Scientist: The target is a DUF6455 domain-containing protein from Rhodobacterales, or possibly one domain of it: MPRLGQIMTHFRLVQQMGKTTGTDVVAAHRKGYLSQQDWADMIEFCRGCSWAKECPNWLSRHHAASNAPEACINQQRFAALKALQEQEMR

The starting design is a 94-residue minibinder: SMVEDLVEDLEMMVVAVEYLPTDEAMKIGVDFAGYVVEAMIENQGKLSKKEIRRYKRELIELINRLMKVLRKHKKKKLLKMAKKILKRLIEKVN

The two are predicted to dock like this:
Amino acid sequence: MPRLGQIMTHFRLVQQMGKTTGTDVVAAHRKGYLSQQDWADMIEFCRGCSWAKECPNWLSRHHAASNAPEACINQQRFAALKALQEQEMR
Amino acid sequence: SMVEDLVEDLEMMVVAVEYLPTDEAMKIGVDFAGYVVEAMIENQGKLSKKEIRRYKRELIELINRLMKVLRKHKKKKLLKMAKKILKRLIEKVN
């Protein structure tokens, strides 16, 4: 598979996972909860994730979810960002 | 909207490229910028004049940020591609 296509895929997977789980990564970055380094790391973690080939299938089956699946290498980061997001809404 | 989502996605791509400007990241950033500009061109008829002006301004800024990285790292071919994308945005988005 072309390497460029793989990186674009993982960027899109991380973005889509945030959207599916209600984690607004753009807002998190603008508010300082997600640094440039943190964001780049999430993409790189996804590139190394052994479950990433199954992630598109999971995303196609779930329009919305409360949490990323445990198999997602970024699961804990999404959960932490969502908790901060929800704390602000209170 | 789909266009707003794509512009936000490009912002986050540019954030990543500015932090870790590998050759691969810069190439992907330019390719994605091209994709978003084409989506804007295709879908502008569904947008208000105010939305078109806002997204055009934001896209110009993001492409300029990307070109700054390309210039710093002397990526002549990618810079030429980014300039073409910017020209197309200016010419085709009203």

Where do they meet?

Colleague: On a helical surface of the target. The binder's first helix sets Met12 and Val15 against target His29 and Trp39, flanked by polar contacts, while its second helix covers target Ile7 and Met8. Every structure and change in binding here is predicted rather than measured.

Scientist: Each trial mutates the best binder so far, which we call the reference. What does E8G+D9H+Y19F+I28V do?

Colleague: It is predicted to be harmless, and the start remains the reference. Binder His9 loses the aspartate's salt bridges to target Arg12 and Lys19, Gly8 only grazes target Val26, and Val28 shifts to target Leu4. Phe19 preserves the tyrosine's packing, suggesting that the hydroxyl is dispensable.

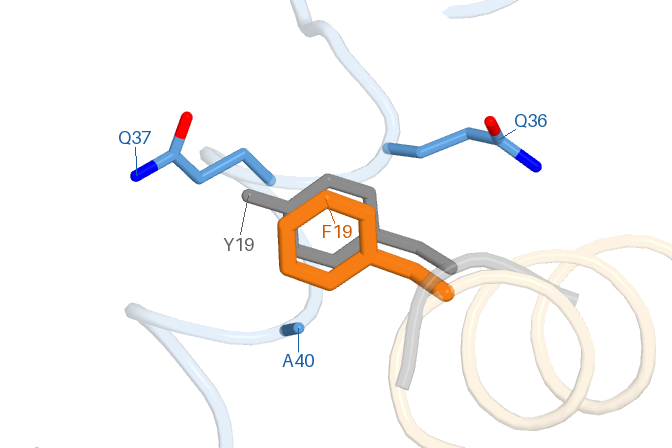
Y19F beside target Gln36, Gln37 and Ala40, with the old side chain gray, the new one orange and target residues blue. These views use one predicted model apiece and draw its polar contacts as dashes; the discussion ignores those that don't recur across predictions.

Scientist: And L6H+M12L+E18K+E24D?

Colleague: Computed binding goes down sharply, and the binder has no reliable placement. In the reference, Met12 lies against target Val26, His29 and Trp39, and Glu18 hydrogen-bonds to target Gln36. Disturbing either could matter, but the four mutations cannot be separated.

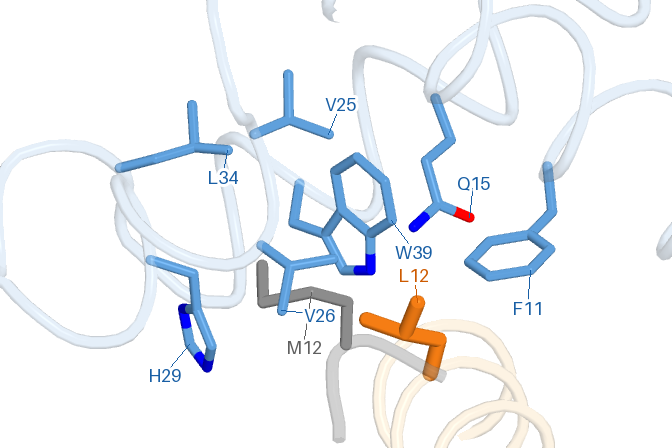
M12L among target Val26, His29 and Trp39.

Scientist: What about E4K alone?

Colleague: It is predicted to be helpful and joins the reference. Neither glutamate nor lysine at this first-helix position makes lasting contact with the target, so the contacts don't explain the gain.

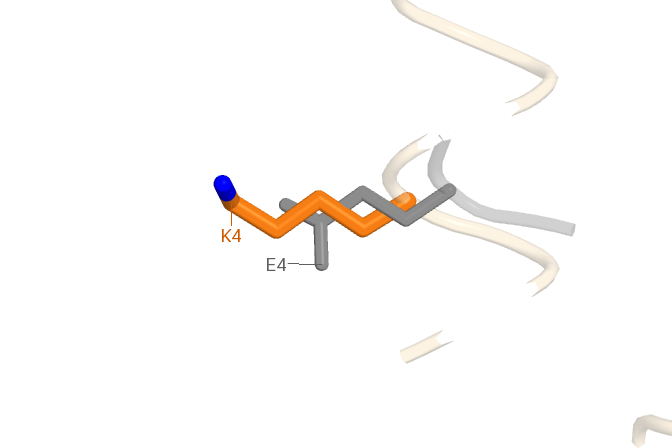
E4K, with no target residue near enough to draw.

Scientist: How does D9H+E11Q+M13V+E24I compare?

Colleague: The modelled interaction gets much weaker, with no dependable pose. The mutations remove the charges that pair with target Lys19 and Arg30, and shorten the side chain covering target Met8 and Phe11. Isoleucine also cannot reproduce binder Glu24's hydrogen bond to the backbone of target Leu4.

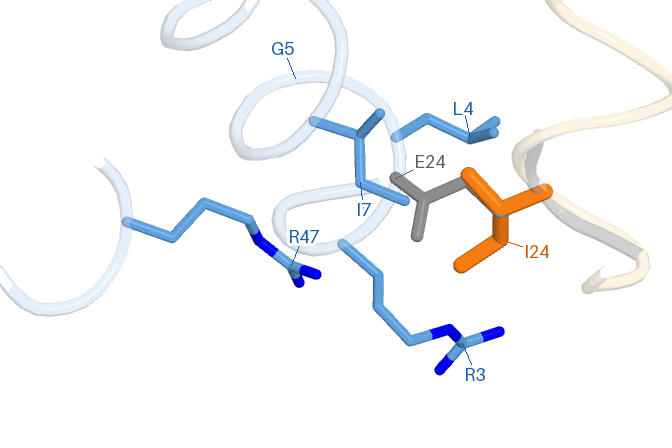
E24I overlaid on the reference pose, near target Leu4, Ile7 and Arg47.

Scientist: What happens with E11L+A16V+Y19L+F32Y?

Colleague: Computed binding holds about level, so the reference stands. Binder Leu11 gives up the salt bridge to target Arg30, but binder Glu58 picks it up, perhaps compensating. Val16 reaches target Phe11, Leu19 packs where the tyrosine does, and Tyr32 only brushes target Arg12.

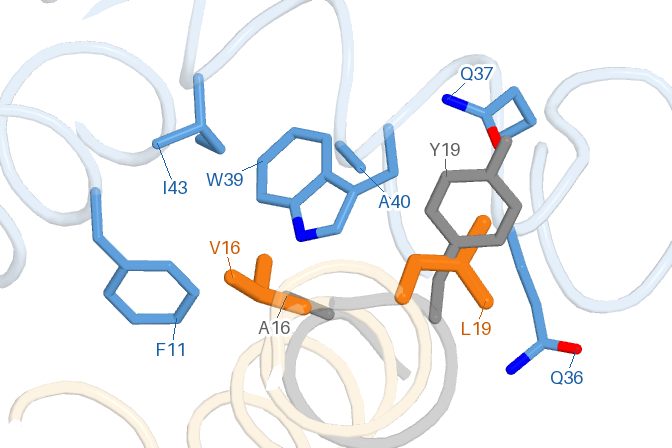
Y19L and A16V near target Phe11, Gln36, Gln37 and Ala40.

Scientist: And E24L by itself?

Colleague: It is predicted to be very harmful, leaving the binder's placement uncertain. Glu24, on the second helix, rests against target Leu4 and Ile7 and hydrogen-bonds to the Leu4 backbone. Leucine offers a nonpolar surface but no side-chain acceptor, so the polar contact probably matters.

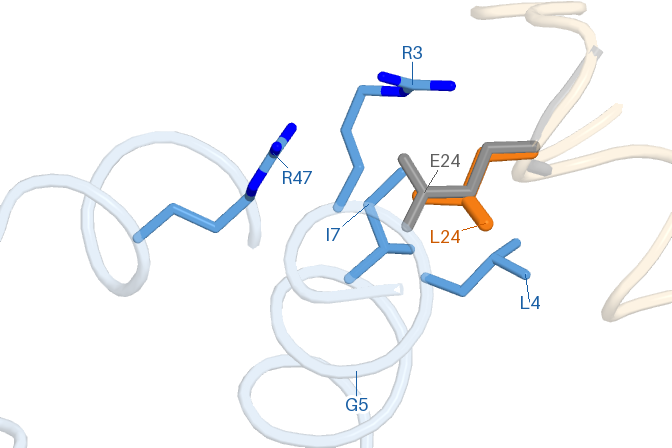
E24L overlaid on the reference pose, beside target Leu4 and Ile7.

Scientist: What does E18L+R65M give?

Colleague: A far weaker modelled interaction, without a convincing pose. Leucine cannot make binder Glu18's hydrogen bond to target Gln36. Arg65, on the binder's third helix, only skims that glutamine, making position 18 the likelier cause, though it isn't isolated.

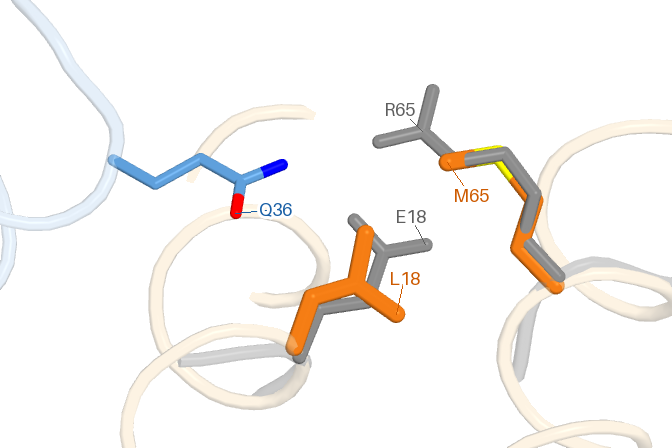
E18L and R65M beside target Gln36.

Scientist: And E18H+R65L, at the same positions?

Colleague: This pair is also predicted to diminish binding greatly, and no trustworthy pose emerges. Histidine can form hydrogen bonds, but its shape and charge may make it a poor substitute for glutamate opposite target Gln36. Both trials also remove binder Arg65, which could contribute.

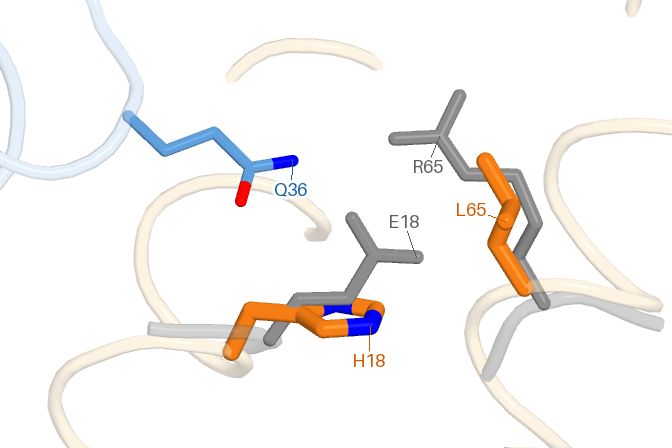
E18H and R65L beside target Gln36.

Scientist: How does E8F+V15E+E18K+E24I fare?

Colleague: Computed binding drops steeply, and the binder cannot be placed with confidence. It loses the hydrogen-bonding glutamates at 18 and 24. It also puts a charge in place of Val15, which nestles against target His29, Gln36 and Trp39, where burying a carboxylate is probably costly.

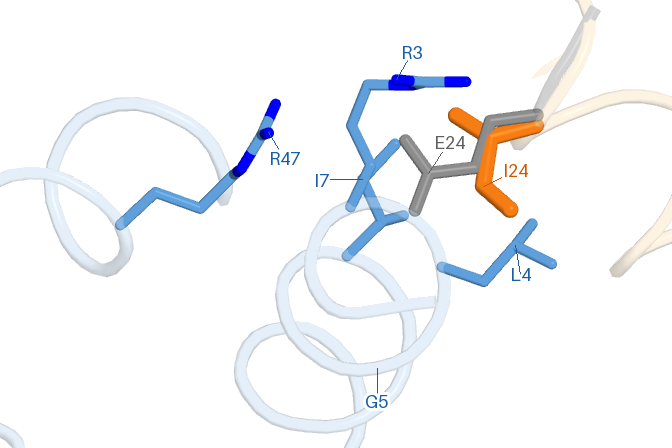
E24I overlaid on the reference pose, with target Leu4, Ile7 and Arg47.

Scientist: What about E11D?

Colleague: It is predicted to be severely harmful, with no reliable pose. Aspartate keeps the charge but is one carbon shorter, and may sit badly where binder Glu11 pairs with target Arg30. Losing that bridge is an incomplete explanation, since the combination containing Leu11 is tolerated.

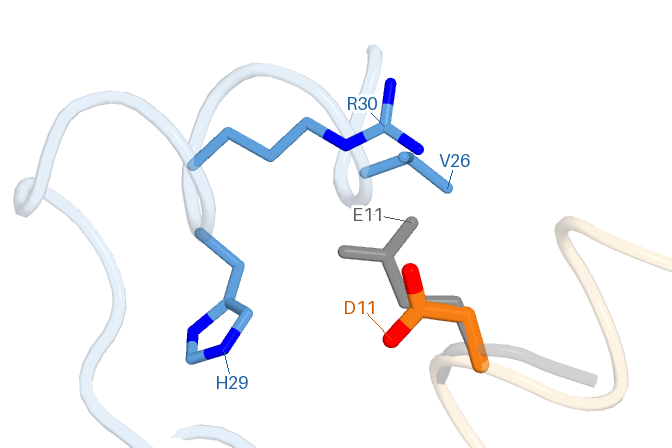
E11D near target Val26, His29 and Arg30.

Scientist: And V15I+Y19T?

Colleague: The modelled interaction gets weaker. Binder Ile15 keeps the valine's partners, while Thr19 loses target Gln36. Binder Met12 also loses its packing on target His29, and Glu24 on target Leu4. The bulkier isoleucine might nudge the helix, but either mutation could be responsible.

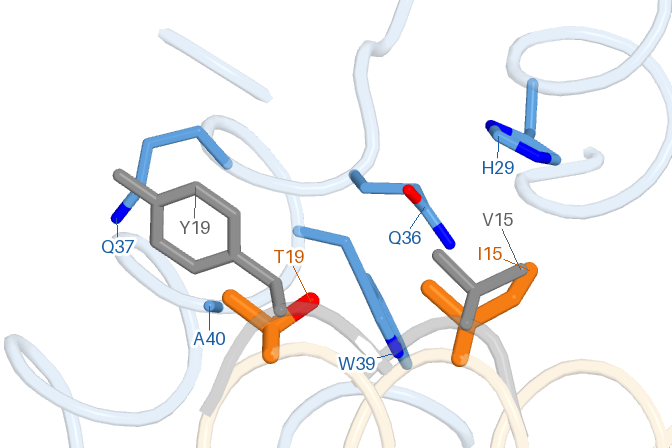
V15I and Y19T against target His29, Gln36, Trp39 and Ala40.

Scientist: What comes of M13F+L20R?

Colleague: It is predicted to boost binding greatly, and both mutations enter the reference. Binder Phe13 adds target Ile7 to its contacts with Met8 and Phe11. In the binder's loop, Arg20 retains the leucine's packing on target Ala40 and Glu44, adding a hydrogen bond to the Ala40 backbone and a salt bridge to Asp41. A positive charge plausibly suits this acidic patch, though neither mutation is tested alone. Binder Glu24 also gains a bridge to target Arg47.

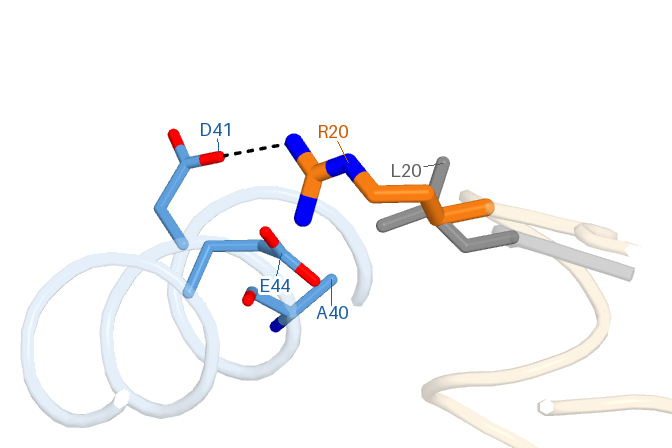
L20R beside target Ala40, Asp41 and Glu44.

Scientist: From there, what does E11A+R20M do?

Colleague: Computed binding goes far down, and the pose becomes uncertain. The binder forfeits its salt bridges to target Arg30 and Asp41 together, which may leave it poorly anchored.

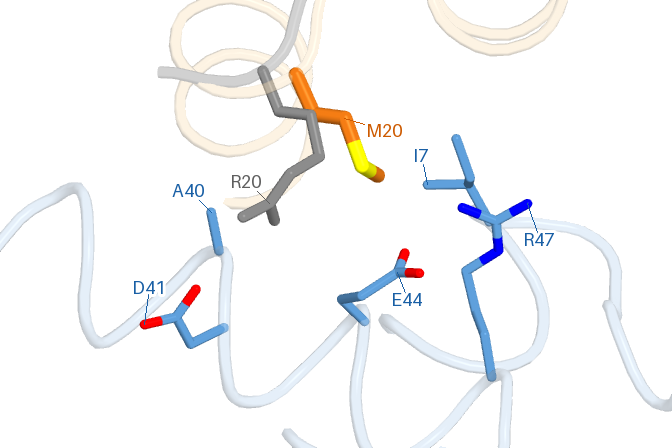
R20M near target Ala40, Asp41 and Glu44.

Scientist: And F13I+E24Q?

Colleague: That is predicted to be harmful. Binder Ile13 still meets target Met8 and Phe11 but misses Ile7. Gln24 loses target Ile7 too, and holds target Arg47 by a hydrogen bond instead of a salt bridge. Reduced packing and the missing charge could both count.

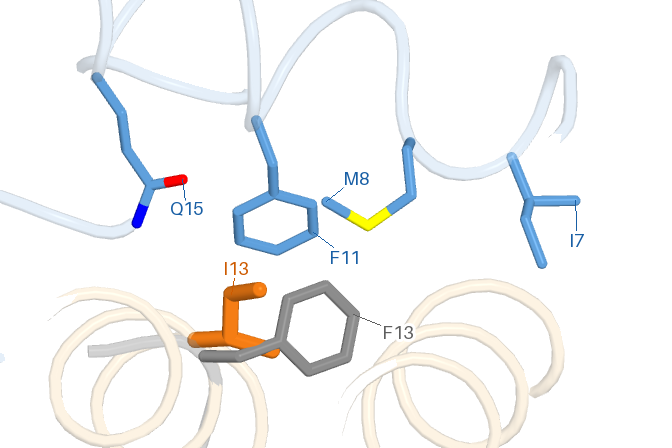
F13I among target Ile7, Met8 and Phe11.

Scientist: What about F32V alone?

Colleague: Computed binding goes down. Phe32, on the binder's second helix, leans on target Met8, whereas valine makes no lasting contact here, presumably because it is shorter.

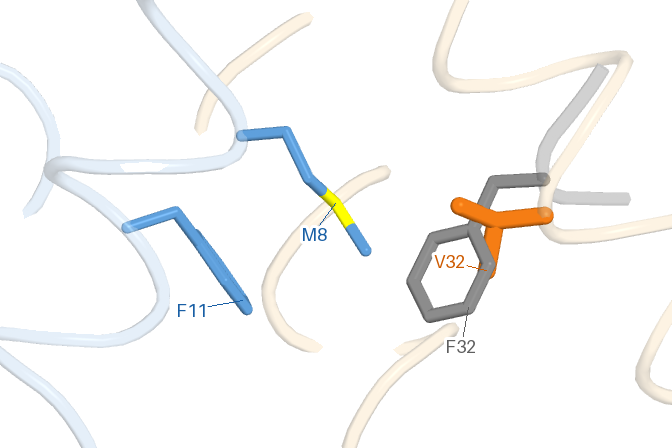
F32V near target Met8 and Phe11.

Scientist: How does E11A+V15Y+E24S+I28W turn out?

Colleague: It is predicted to diminish binding. Binder Ala11 and Ser24 give up the salt bridges to target Arg30 and Arg47. Tyr15 gains a backbone hydrogen bond with target Gln36 but leaves Trp39, and binder Trp28 moves from target Ile7 to Met8. The larger rings apparently don't offset the losses.

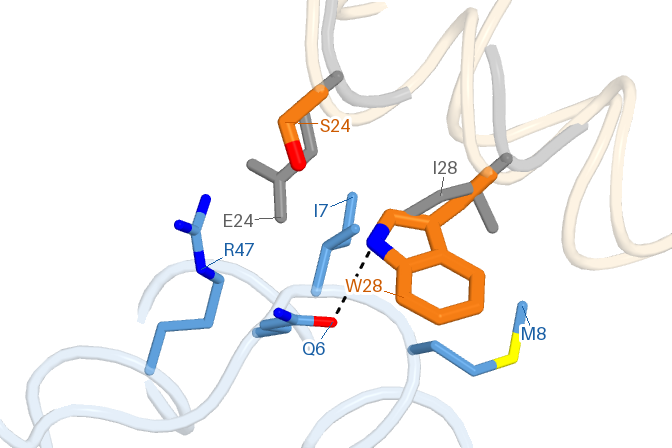
I28W and E24S near target Ile7, Met8 and Arg47.

Scientist: And F13M+Y19G+A25Y+Y35G?

Colleague: The modelled interaction gets stronger, making this the reference. Where binder Ala25 scarcely reaches target Ile7, Tyr25 lies against Ile7 and Glu44 and hydrogen-bonds to the latter. Binder Arg20 switches its bridge from target Asp41 to Glu44. Meanwhile, Met13 loses target Ile7, binder Gly19 sheds most of the tyrosine's packing, and position 35 stays out of contact. Tyr25 may outweigh those losses, but no variant isolates it.

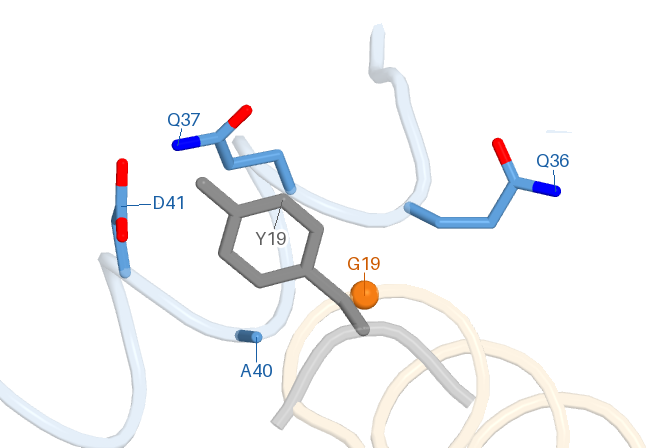
Y19G opposite target Gln36, Gln37 and Ala40.

Scientist: What is the effect of M12Y+A16Y+E18F+Y25V?

Colleague: Computed binding falls a long way. Binder Tyr12 trades target His29 for Gln15, Phe18 loses the hydrogen bond to target Gln36, and the valine at 25 lets go of target Glu44. Binder Tyr16 now bonds to Glu44 and packs against target Ile7, Ala40 and Ile43, but that seems insufficient compensation.

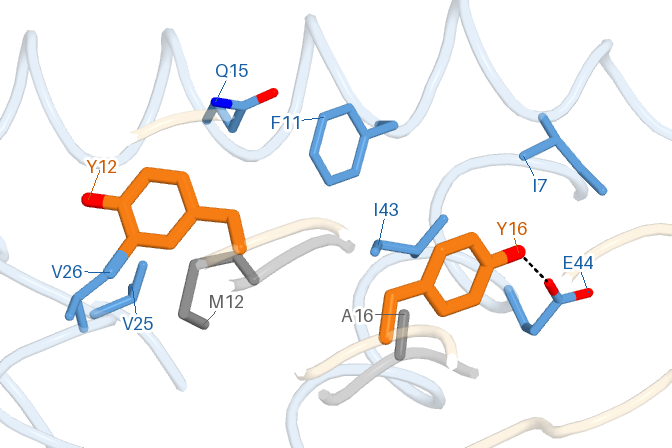
M12Y and A16Y among target Ile7, Phe11, Val26, Ile43 and Glu44.

Scientist: And D9E+E11Q+R20M+F32V?

Colleague: The set is predicted to be harmless, and the reference is unchanged. Binder Glu9 exchanges a hydrogen bond to target Gln15 for packing on Phe11 and a bridge to Arg12. Gln11 and Met20 lose their salt bridges, although Met20 rests on target Ala40 and Glu44, and here Val32 does reach target Met8. Similar mutations fare badly in earlier trials, so their cost probably depends on the surrounding residues.

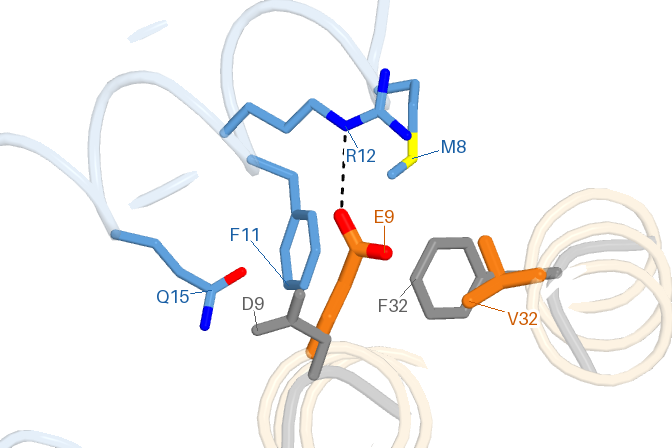
D9E and F32V near target Met8, Phe11, Arg12 and Gln15.

Scientist: Which design is best overall?

Colleague: The one carrying E4K+Y19G+L20R+A25Y+Y35G, with position 13 back to methionine. Its predicted binding is far better than the start's, and its interface is modelled confidently: SMVKDLVEDLEMMVVAVEGRPTDEYMKIGVDFAGGVVEAMIENQGKLSKKEIRRYKRELIELINRLMKVLRKHKKKKLLKMAKKILKRLIEKVN

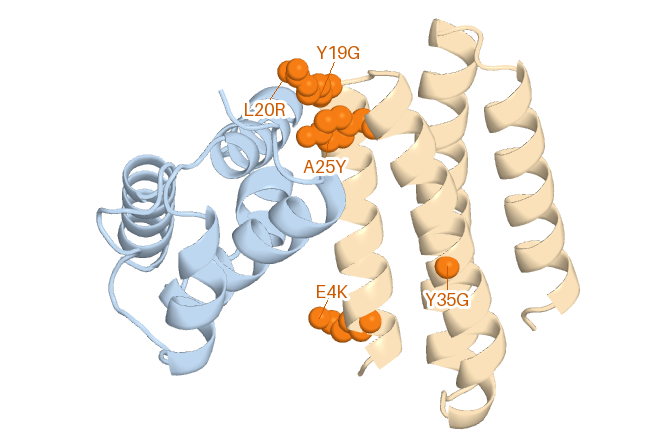
The final complex, with the target pale blue, the binder pale orange and side chains that differ from the start as orange spheres.

Scientist: So what does this target want from a binder?

Colleague: The predictions favor a nonpolar center, with binder Met12 and Val15 against target His29 and Trp39, methionine or phenylalanine at 13 over target Met8 and Phe11, and binder Ile28 and Phe32 covering target Ile7 and Met8. Around it, they favor binder glutamates at 11, 18 and 24, facing target Arg30, Gln36 and Arg47. Binder Arg20 and Tyr25 appear to suit the acidic patch around target Glu44, though each arrives with other mutations. Lys4 helps without steady contact, and position 19 needs no ring.

The clearest things to avoid, each predicted to be harmful alone, are aspartate at 11, leucine at 24 and, depending on context, valine at 32. Every variant replacing binder Met12, Val15 or Glu18 also has lower computed binding, though always alongside other mutations, so the predictions favor keeping them.